Side-chain replacements in an antibody Fv designed against a UPF0033 domain-containing protein

The target was a UPF0033 domain-containing protein from Chryseobacterium: METDFSILDVSGETCPIPVLRLKKILKTMPTGDRIKLIATDPNTKTDVQRFCQNGKSNLLEYSEHEGIYSFLILKV

The starting Fv, numbered sequentially along each chain, was: VH: QVQLVQSGAEVKKPGSSVKVSCKASGGSLRRYIIHWVRQAPGQGLEWMGIIIPIFEIRYYNQRFKGRVTITADESTSTAYMELSSLRSEDTAVYYCARDLIRRKREPLNEVWGQGTLVTVSS VL: DIVMTQTPLSLSVTPGQPASISCRSSQSLLSSNGKNYLHWYLQKPGQSPQLLIYEASNRASGVPDRFSGSGSGTDFTLKISRVEAEDVGVYYCMQNLITPITFGQGTKLEIK

The two are predicted to dock like this:
Amino acid sequence: METDFSILDVSGETCPIPVLRLKKILKTMPTGDRIKLIATDPNTKTDVQRFCQNGKSNLLEYSEHEGIYSFLILKV
Amino acid sequence: QVQLVQSGAEVKKPGSSVKVSCKASGGSLRRYIIHWVRQAPGQGLEWMGIIIPIFEIRYYNQRFKGRVTITADESTSTAYMELSSLRSEDTAVYYCARDLIRRKREPLNEVWGQGTLVTVSS
Amino acid sequence: DIVMTQTPLSLSVTPGQPASISCRSSQSLLSSNGKNYLHWYLQKPGQSPQLLIYEASNRASGVPDRFSGSGSGTDFTLKISRVEAEDVGVYYCMQNLITPITFGQGTKLEIK
Repeated sequence: METDFSILDVSGETCPIPVLRLKKILKTMPTGDRIKLIATDPNTKTDVQRFCQNGKSNLLEYSEHEGIYSFLILKV
Repeated sequence: QVQLVQSGAEVKKPGSSVKVSCKASGGSLRRYIIHWVRQAPGQGLEWMGIIIPIFEIRYYNQRFKGRVTITADESTSTAYMELSSLRSEDTAVYYCARDLIRRKREPLNEVWGQGTLVTVSS
Repeated sequence: DIVMTQTPLSLSVTPGQPASISCRSSQSLLSSNGKNYLHWYLQKPGQSPQLLIYEASNRASGVPDRFSGSGSGTDFTLKISRVEAEDVGVYYCMQNLITPITFGQGTKLEIK
């Protein structure tokens, strides 16, 4: 139920790697599937927002705690 | 050094549930990904799922068809794995392992528990 | 799911001789950062698995120089230049590129 998303751990990676890895994985995912991105580079939020604005994916949820960032992304 | 200490062996009947604990001595769970892996006798390793306690994120391997629940209690630095509707095929050693969520480039830091034998028999 | 296939499944080696274990993945494990999300574990008899090689080619702390990893994309190899008695156990490859995390079937290494 709450586990119908894959997890992509990009912790320790810096811009632009988190979004490049996200983009590559999204190509293999069916439309309607969700992925959770775990990152530690603070620039990832801006990069993910820009990537999702291009219309092939939607950012559904964002959270951050103690320098660790979580993004829930929908493949459209 | 941090150790993961798991609960003791259990013998269960088919149809029941088991809850295995995994305590991190001298550490926190908040910056870690906690994995659960099992190994049936004479068989290979089978990944069951994870919890990321800082976000309460959980992912379960679909092979368990919704029978697995993974939780964590940060106040006791303990993770739990519960497997329901047990069958004889669930007889295995159950391991927990933790991986650091790396904030920068650094070597992998991975620690495994000692394993918990769960035997399911009539 | 990414399928991980190991060969051989069993290996019997005379002490001092080399050993080689192959792992093939059903999808590329090479990420755009140039890293392969492929790792090797050794499970000695009666013990928990322990990390041996990470990201295809990096030895974990305390792992002897006789262990080396190579390969990229879908084909990976673990080599032991000179097998010692303490190397017995089951070797697993594992990918953590994306969940679900998957292991190879394991390769049992024995001493002749």

All structures and effects on binding were computed predictions, not measurements.

In simulations of the complex, the first-round variant, light-chain T99S, was predicted to bind less favorably than the starting design. The threonine, in CDR-L3, had rested against target I7 and hydrogen-bonded to its backbone through both main chain and side chain. Serine keeps the hydroxyl but lacks the methyl group, which may have aided packing, although the variant could not be placed reliably.

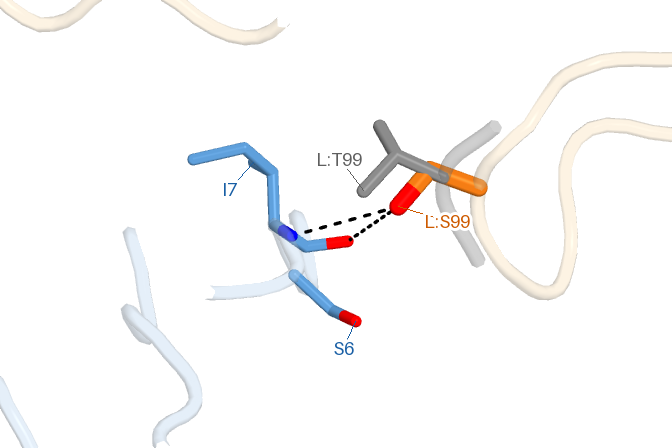
Light-chain T99S near target S6 and I7, with the old side chain gray, the new one orange and target residues blue. Throughout, dashed lines are the polar contacts of just the one model drawn; the text goes by what most predictions agree on, which may be fewer bonds.

With light-chain T99V, the binder was predicted to grip the target far worse. Valine preserves threonine's branched shape but cannot form its side-chain hydrogen bond. The pose was again uncertain, but the two rounds suggested that both groups mattered, the hydroxyl more so. The starting sequence remained the working design.

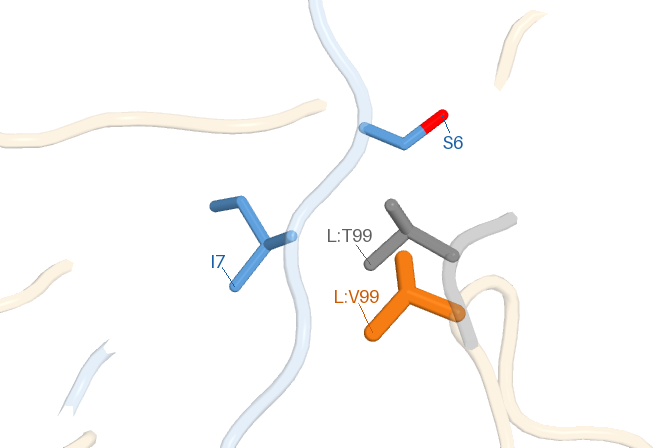
Light-chain T99V near target S6 and I7.

For the binder carrying heavy-chain I33Y, the modelled association was favored over the working design, and the replacement was kept. The CDR-H1 isoleucine had only grazed target D9, whereas tyrosine hydrogen-bonded to it and packed against target D9 and I38. Its longer reach and polar tip probably suited this mixed acidic and nonpolar patch. Elsewhere, heavy-chain R31 gained a salt bridge to target E66, and heavy-chain I50 left target I7.

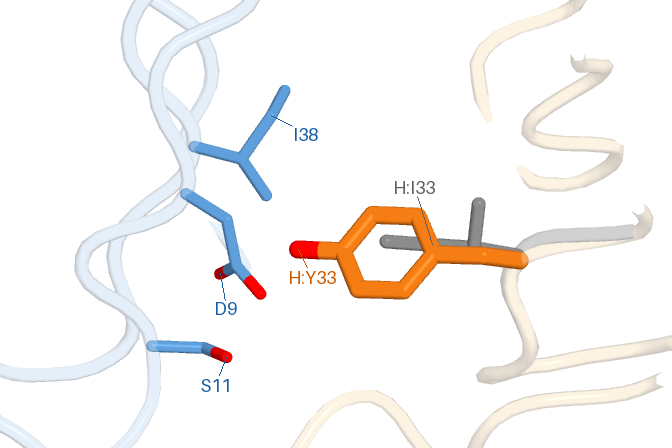
Heavy-chain I33Y with target D9, S11 and I38.

The light-chain I98G+T99V variant was computed to bind far less favorably and was discarded. Light-chain I98 had lain against target S6, L8, I25 and I35, a largely hydrophobic patch that glycine left uncovered. Valine still touched target I7 but lost the hydrogen bonds, and some CDR-H1 and CDR-L1 contacts also disappeared. Since T99V had been very damaging alone, the cost of glycine could not be separated.

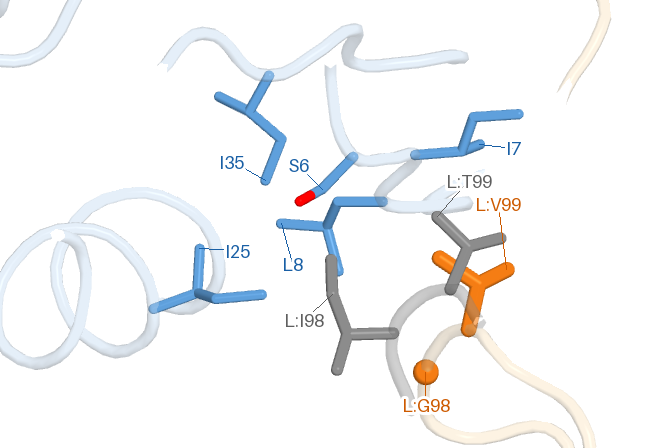
Light-chain I98G+T99V with target S6, I7, L8, I25 and I35.

With heavy-chain R103K + light-chain N96K, the predicted grip improved, and both replacements entered the working design. In CDR-H3, lysine preserved arginine's hydrogen bond to the target E66 backbone and its contact with target G67, while also packing against target T40. Light-chain position 96 made no persistent target contact before or after, and heavy-chain R31 lost its hold on target E66 and I68. These contacts did not clearly explain the gain, and neither replacement could be credited alone.

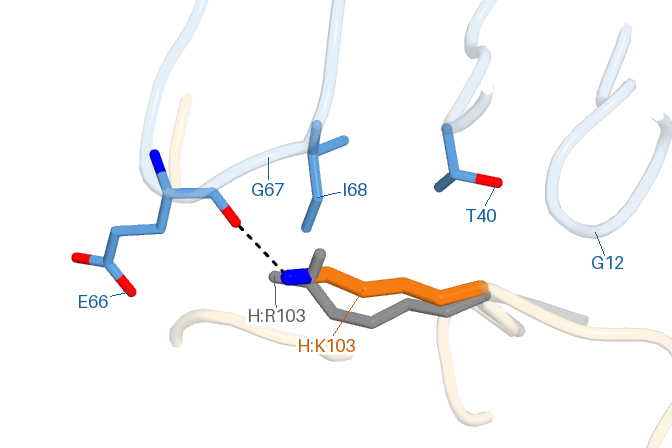
Heavy-chain R103K with target T40, E66 and G67.

For heavy-chain F55T+I57Y, the computed association was disfavored, and the pair was dropped. In CDR-H2, F55 had covered target I38, S63, E64, H65, I68, Y69 and S70, of which threonine merely brushed S70. Tyrosine retained isoleucine's contacts with target F5 and K36, reached E2 and I7, and hydrogen-bonded to the F5 backbone. Those additions plausibly failed to offset the loss of broad aromatic packing.

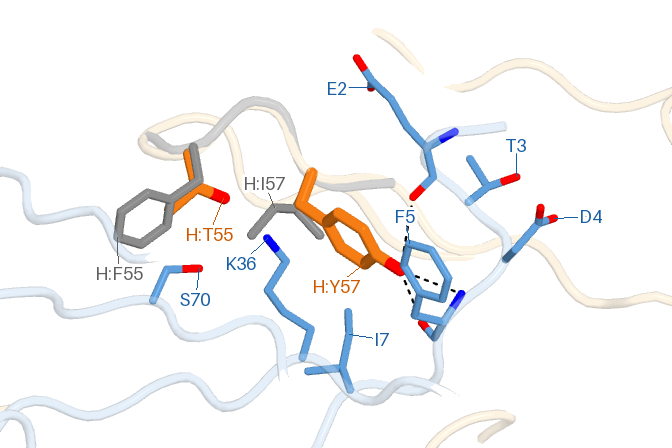
Heavy-chain F55T+I57Y with target E2, F5, I7, K36 and S70.

In simulations, the heavy-chain R31K + light-chain S31R variant was predicted to bind far less favorably and was not retained. The lysine, replacing an arginine that scarcely met target I68, packed there and formed a salt bridge with target E66. In CDR-L1, arginine exchanged serine's hydrogen bond and packing with target R21 for a salt bridge to target E13, while light-chain L30 lost its backbone hydrogen bond to target K24. New charge pairs thus did not guarantee a better prediction.

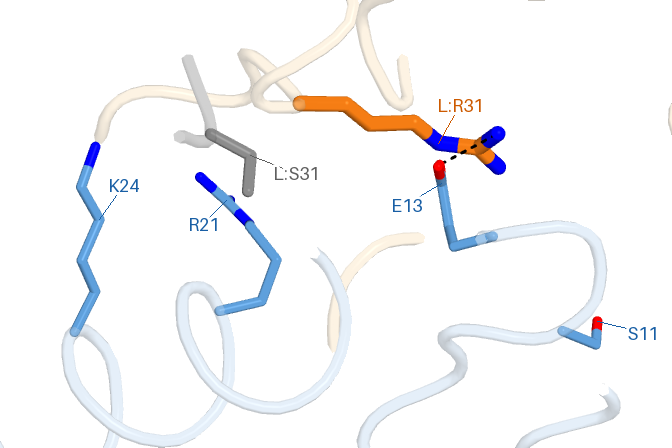
Light-chain S31R with target E13, R21 and K24.

With heavy-chain I54S, the binder was expected to grip less well, so isoleucine stayed. This CDR-H2 residue had packed against target H65 and E66, whereas serine offered only a hydrogen bond from its backbone to H65. Nonpolar bulk appeared useful even against these polar neighbors.

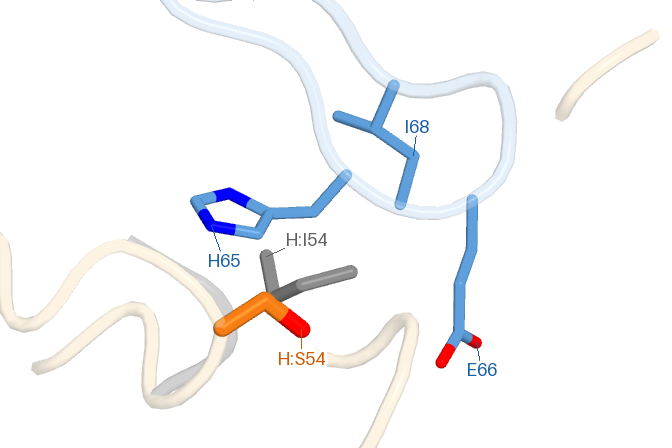
Heavy-chain I54S with target H65, E66 and I68.

For heavy-chain I57L+R58M, the predicted association was weaker than that of the working design, which was left unchanged. Leucine maintained the CDR-H2 contacts with target F5 and K36 and added I7, while methionine lost arginine's marginal contact with target F5. Such modest differences did not account for the decline.

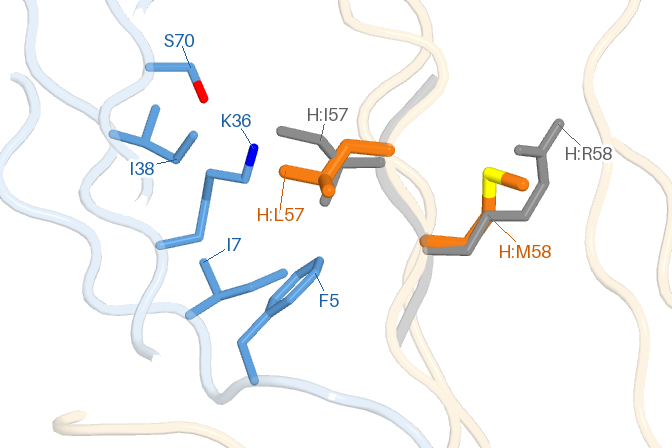
Heavy-chain I57L+R58M with target F5, I7 and K36.

The heavy-chain R30S+R58K variant was computed to bind less favorably and was set aside. Serine gave up the CDR-H1 salt bridge to target E66 and only skimmed target I68, and heavy-chain I54 also lost contact with E66. Lysine, like the arginine it replaced, hardly reached target F5. The missing salt bridge was the likelier cause, although it was not tested separately.

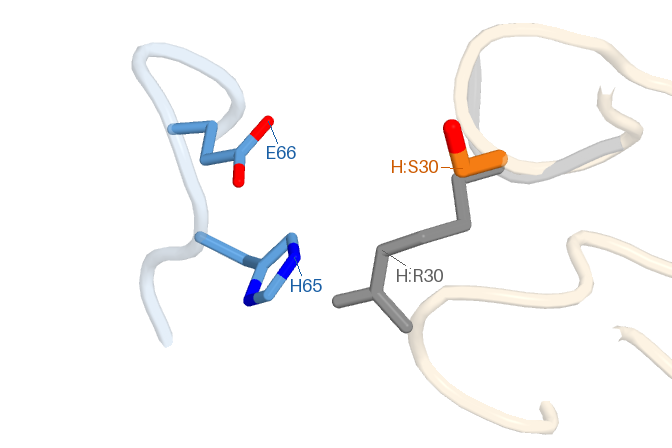
Heavy-chain R30S with target H65 and E66.

With light-chain S31R alone, the modelled grip was far worse, and serine was retained. Arginine again traded target R21 for E13. The light-chain L30 backbone bonded to target R21 instead of K24, and light-chain N33 came away from target I17. This replacement could therefore have accounted for the earlier paired result, perhaps because a long cationic side chain disturbed CDR-L1 beside a basic target helix.

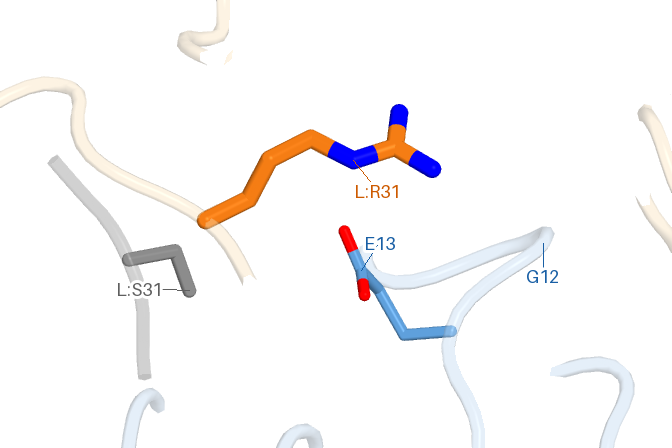
Light-chain S31R with target G12 and E13, the old binder overlaid on the new pose.

For heavy-chain I101F, the computed association was strongly disfavored, and the replacement was rejected. Phenylalanine kept this CDR-H3 position's contact with target I68 and extended to I38, but heavy-chain Y33 lost target I38 and heavy-chain K103 lost target G67. The larger ring may have crowded neighbors that were already well placed.

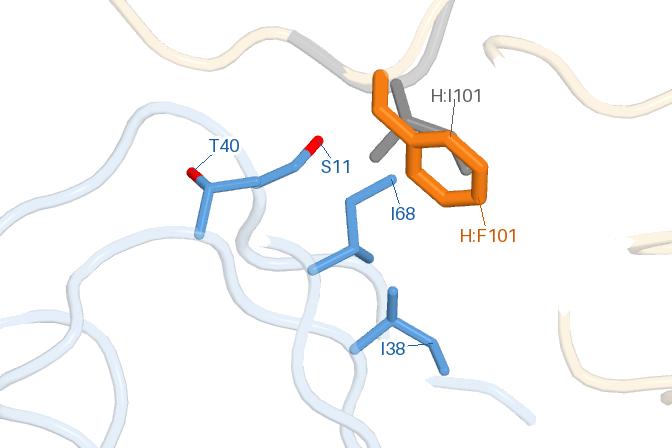
Heavy-chain I101F with target I38, T40 and I68.

In simulations, the heavy-chain I54T variant was predicted to bind less favorably and was not carried forward. Threonine touched target H65 but no longer E66. Together with the serine result, this suggested that branching was insufficient without isoleucine's length and hydrophobicity.

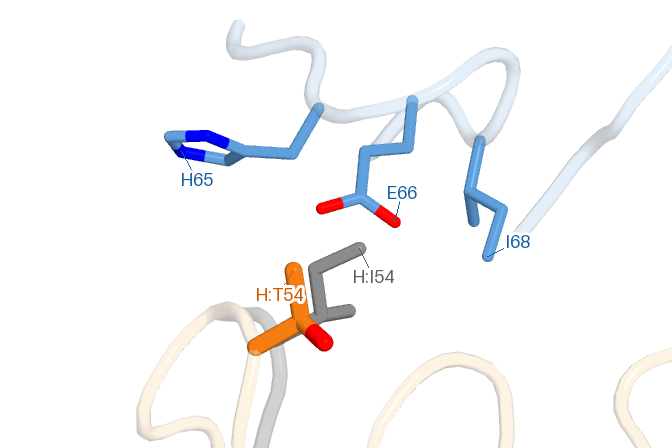
Heavy-chain I54T with target H65, E66 and I68.

With heavy-chain R105D, the binder was predicted to grip better and became the working design. The CDR-H3 arginine had formed a salt bridge with target E13, whereas aspartate made no lasting target contact. Neighboring heavy-chain K104 newly packed against target T14. The contacts alone did not explain the gain, though an acidic residue may have eased repulsion within this very basic loop.

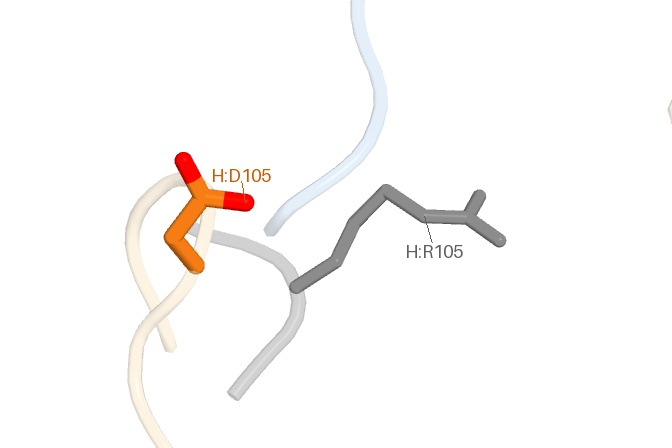
Heavy-chain R105D, the old binder overlaid on the new pose, with no target residue near enough to draw.

For heavy-chain I101L + light-chain S31E, the modelled association was disfavored, and neither replacement was kept. Leucine still contacted target I68, and glutamate stayed against target R21 while adding a salt bridge to K24. Among other shifts, heavy-chain Y33, I57 and K104 lost target I38, F5 and T14, respectively. The Y33 loss echoed I101F, hinting that shape at heavy-chain position 101 mattered, but either replacement could have been responsible.

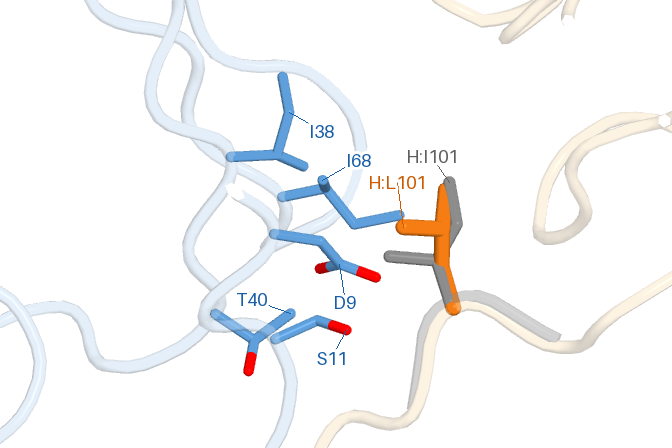
Heavy-chain I101L with target D9, I38 and I68.

The best design combined heavy-chain I33Y+R103K+R105D with light-chain N96K and was predicted to bind far better than the start, with a confidently modelled interface: VH: QVQLVQSGAEVKKPGSSVKVSCKASGGSLRRYYIHWVRQAPGQGLEWMGIIIPIFEIRYYNQRFKGRVTITADESTSTAYMELSSLRSEDTAVYYCARDLIRKKDEPLNEVWGQGTLVTVSS VL: DIVMTQTPLSLSVTPGQPASISCRSSQSLLSSNGKNYLHWYLQKPGQSPQLLIYEASNRASGVPDRFSGSGSGTDFTLKISRVEAEDVGVYYCMQKLITPITFGQGTKLEIK

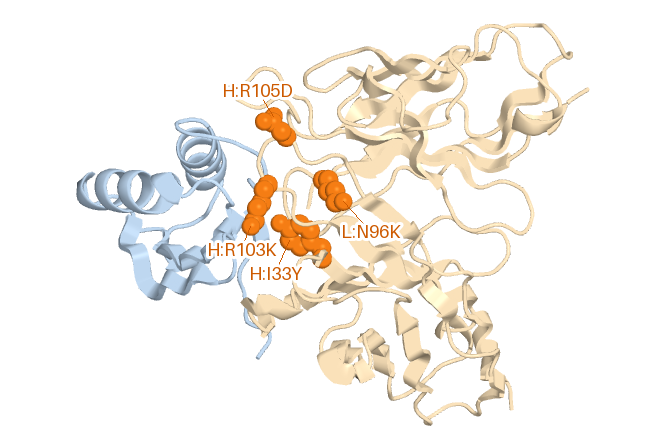
The whole final complex, with the target pale blue, the binder pale orange and side chains differing from the start as orange spheres.

Overall, the predictions favored a heavy chain with tyrosine at 33 to reach target D9 and I38, isoleucine at 54 against target H65 and E66, and isoleucine at 101 beside target I68. In the light chain, they favored threonine at 99 along the target I7 backbone and a small serine at 31 beside target R21. Paired replacements gave less direct support to aromatic heavy-chain F55, hydrophobic light-chain I98, and basic heavy-chain R30 and K103 near target E66. The predictions argued against shrinking packed side chains, placing a ring at heavy-chain 101 or arginine at light-chain 31, and valuing salt bridges for their own sake, since heavy-chain 105 fared better as an aspartate without one to the target.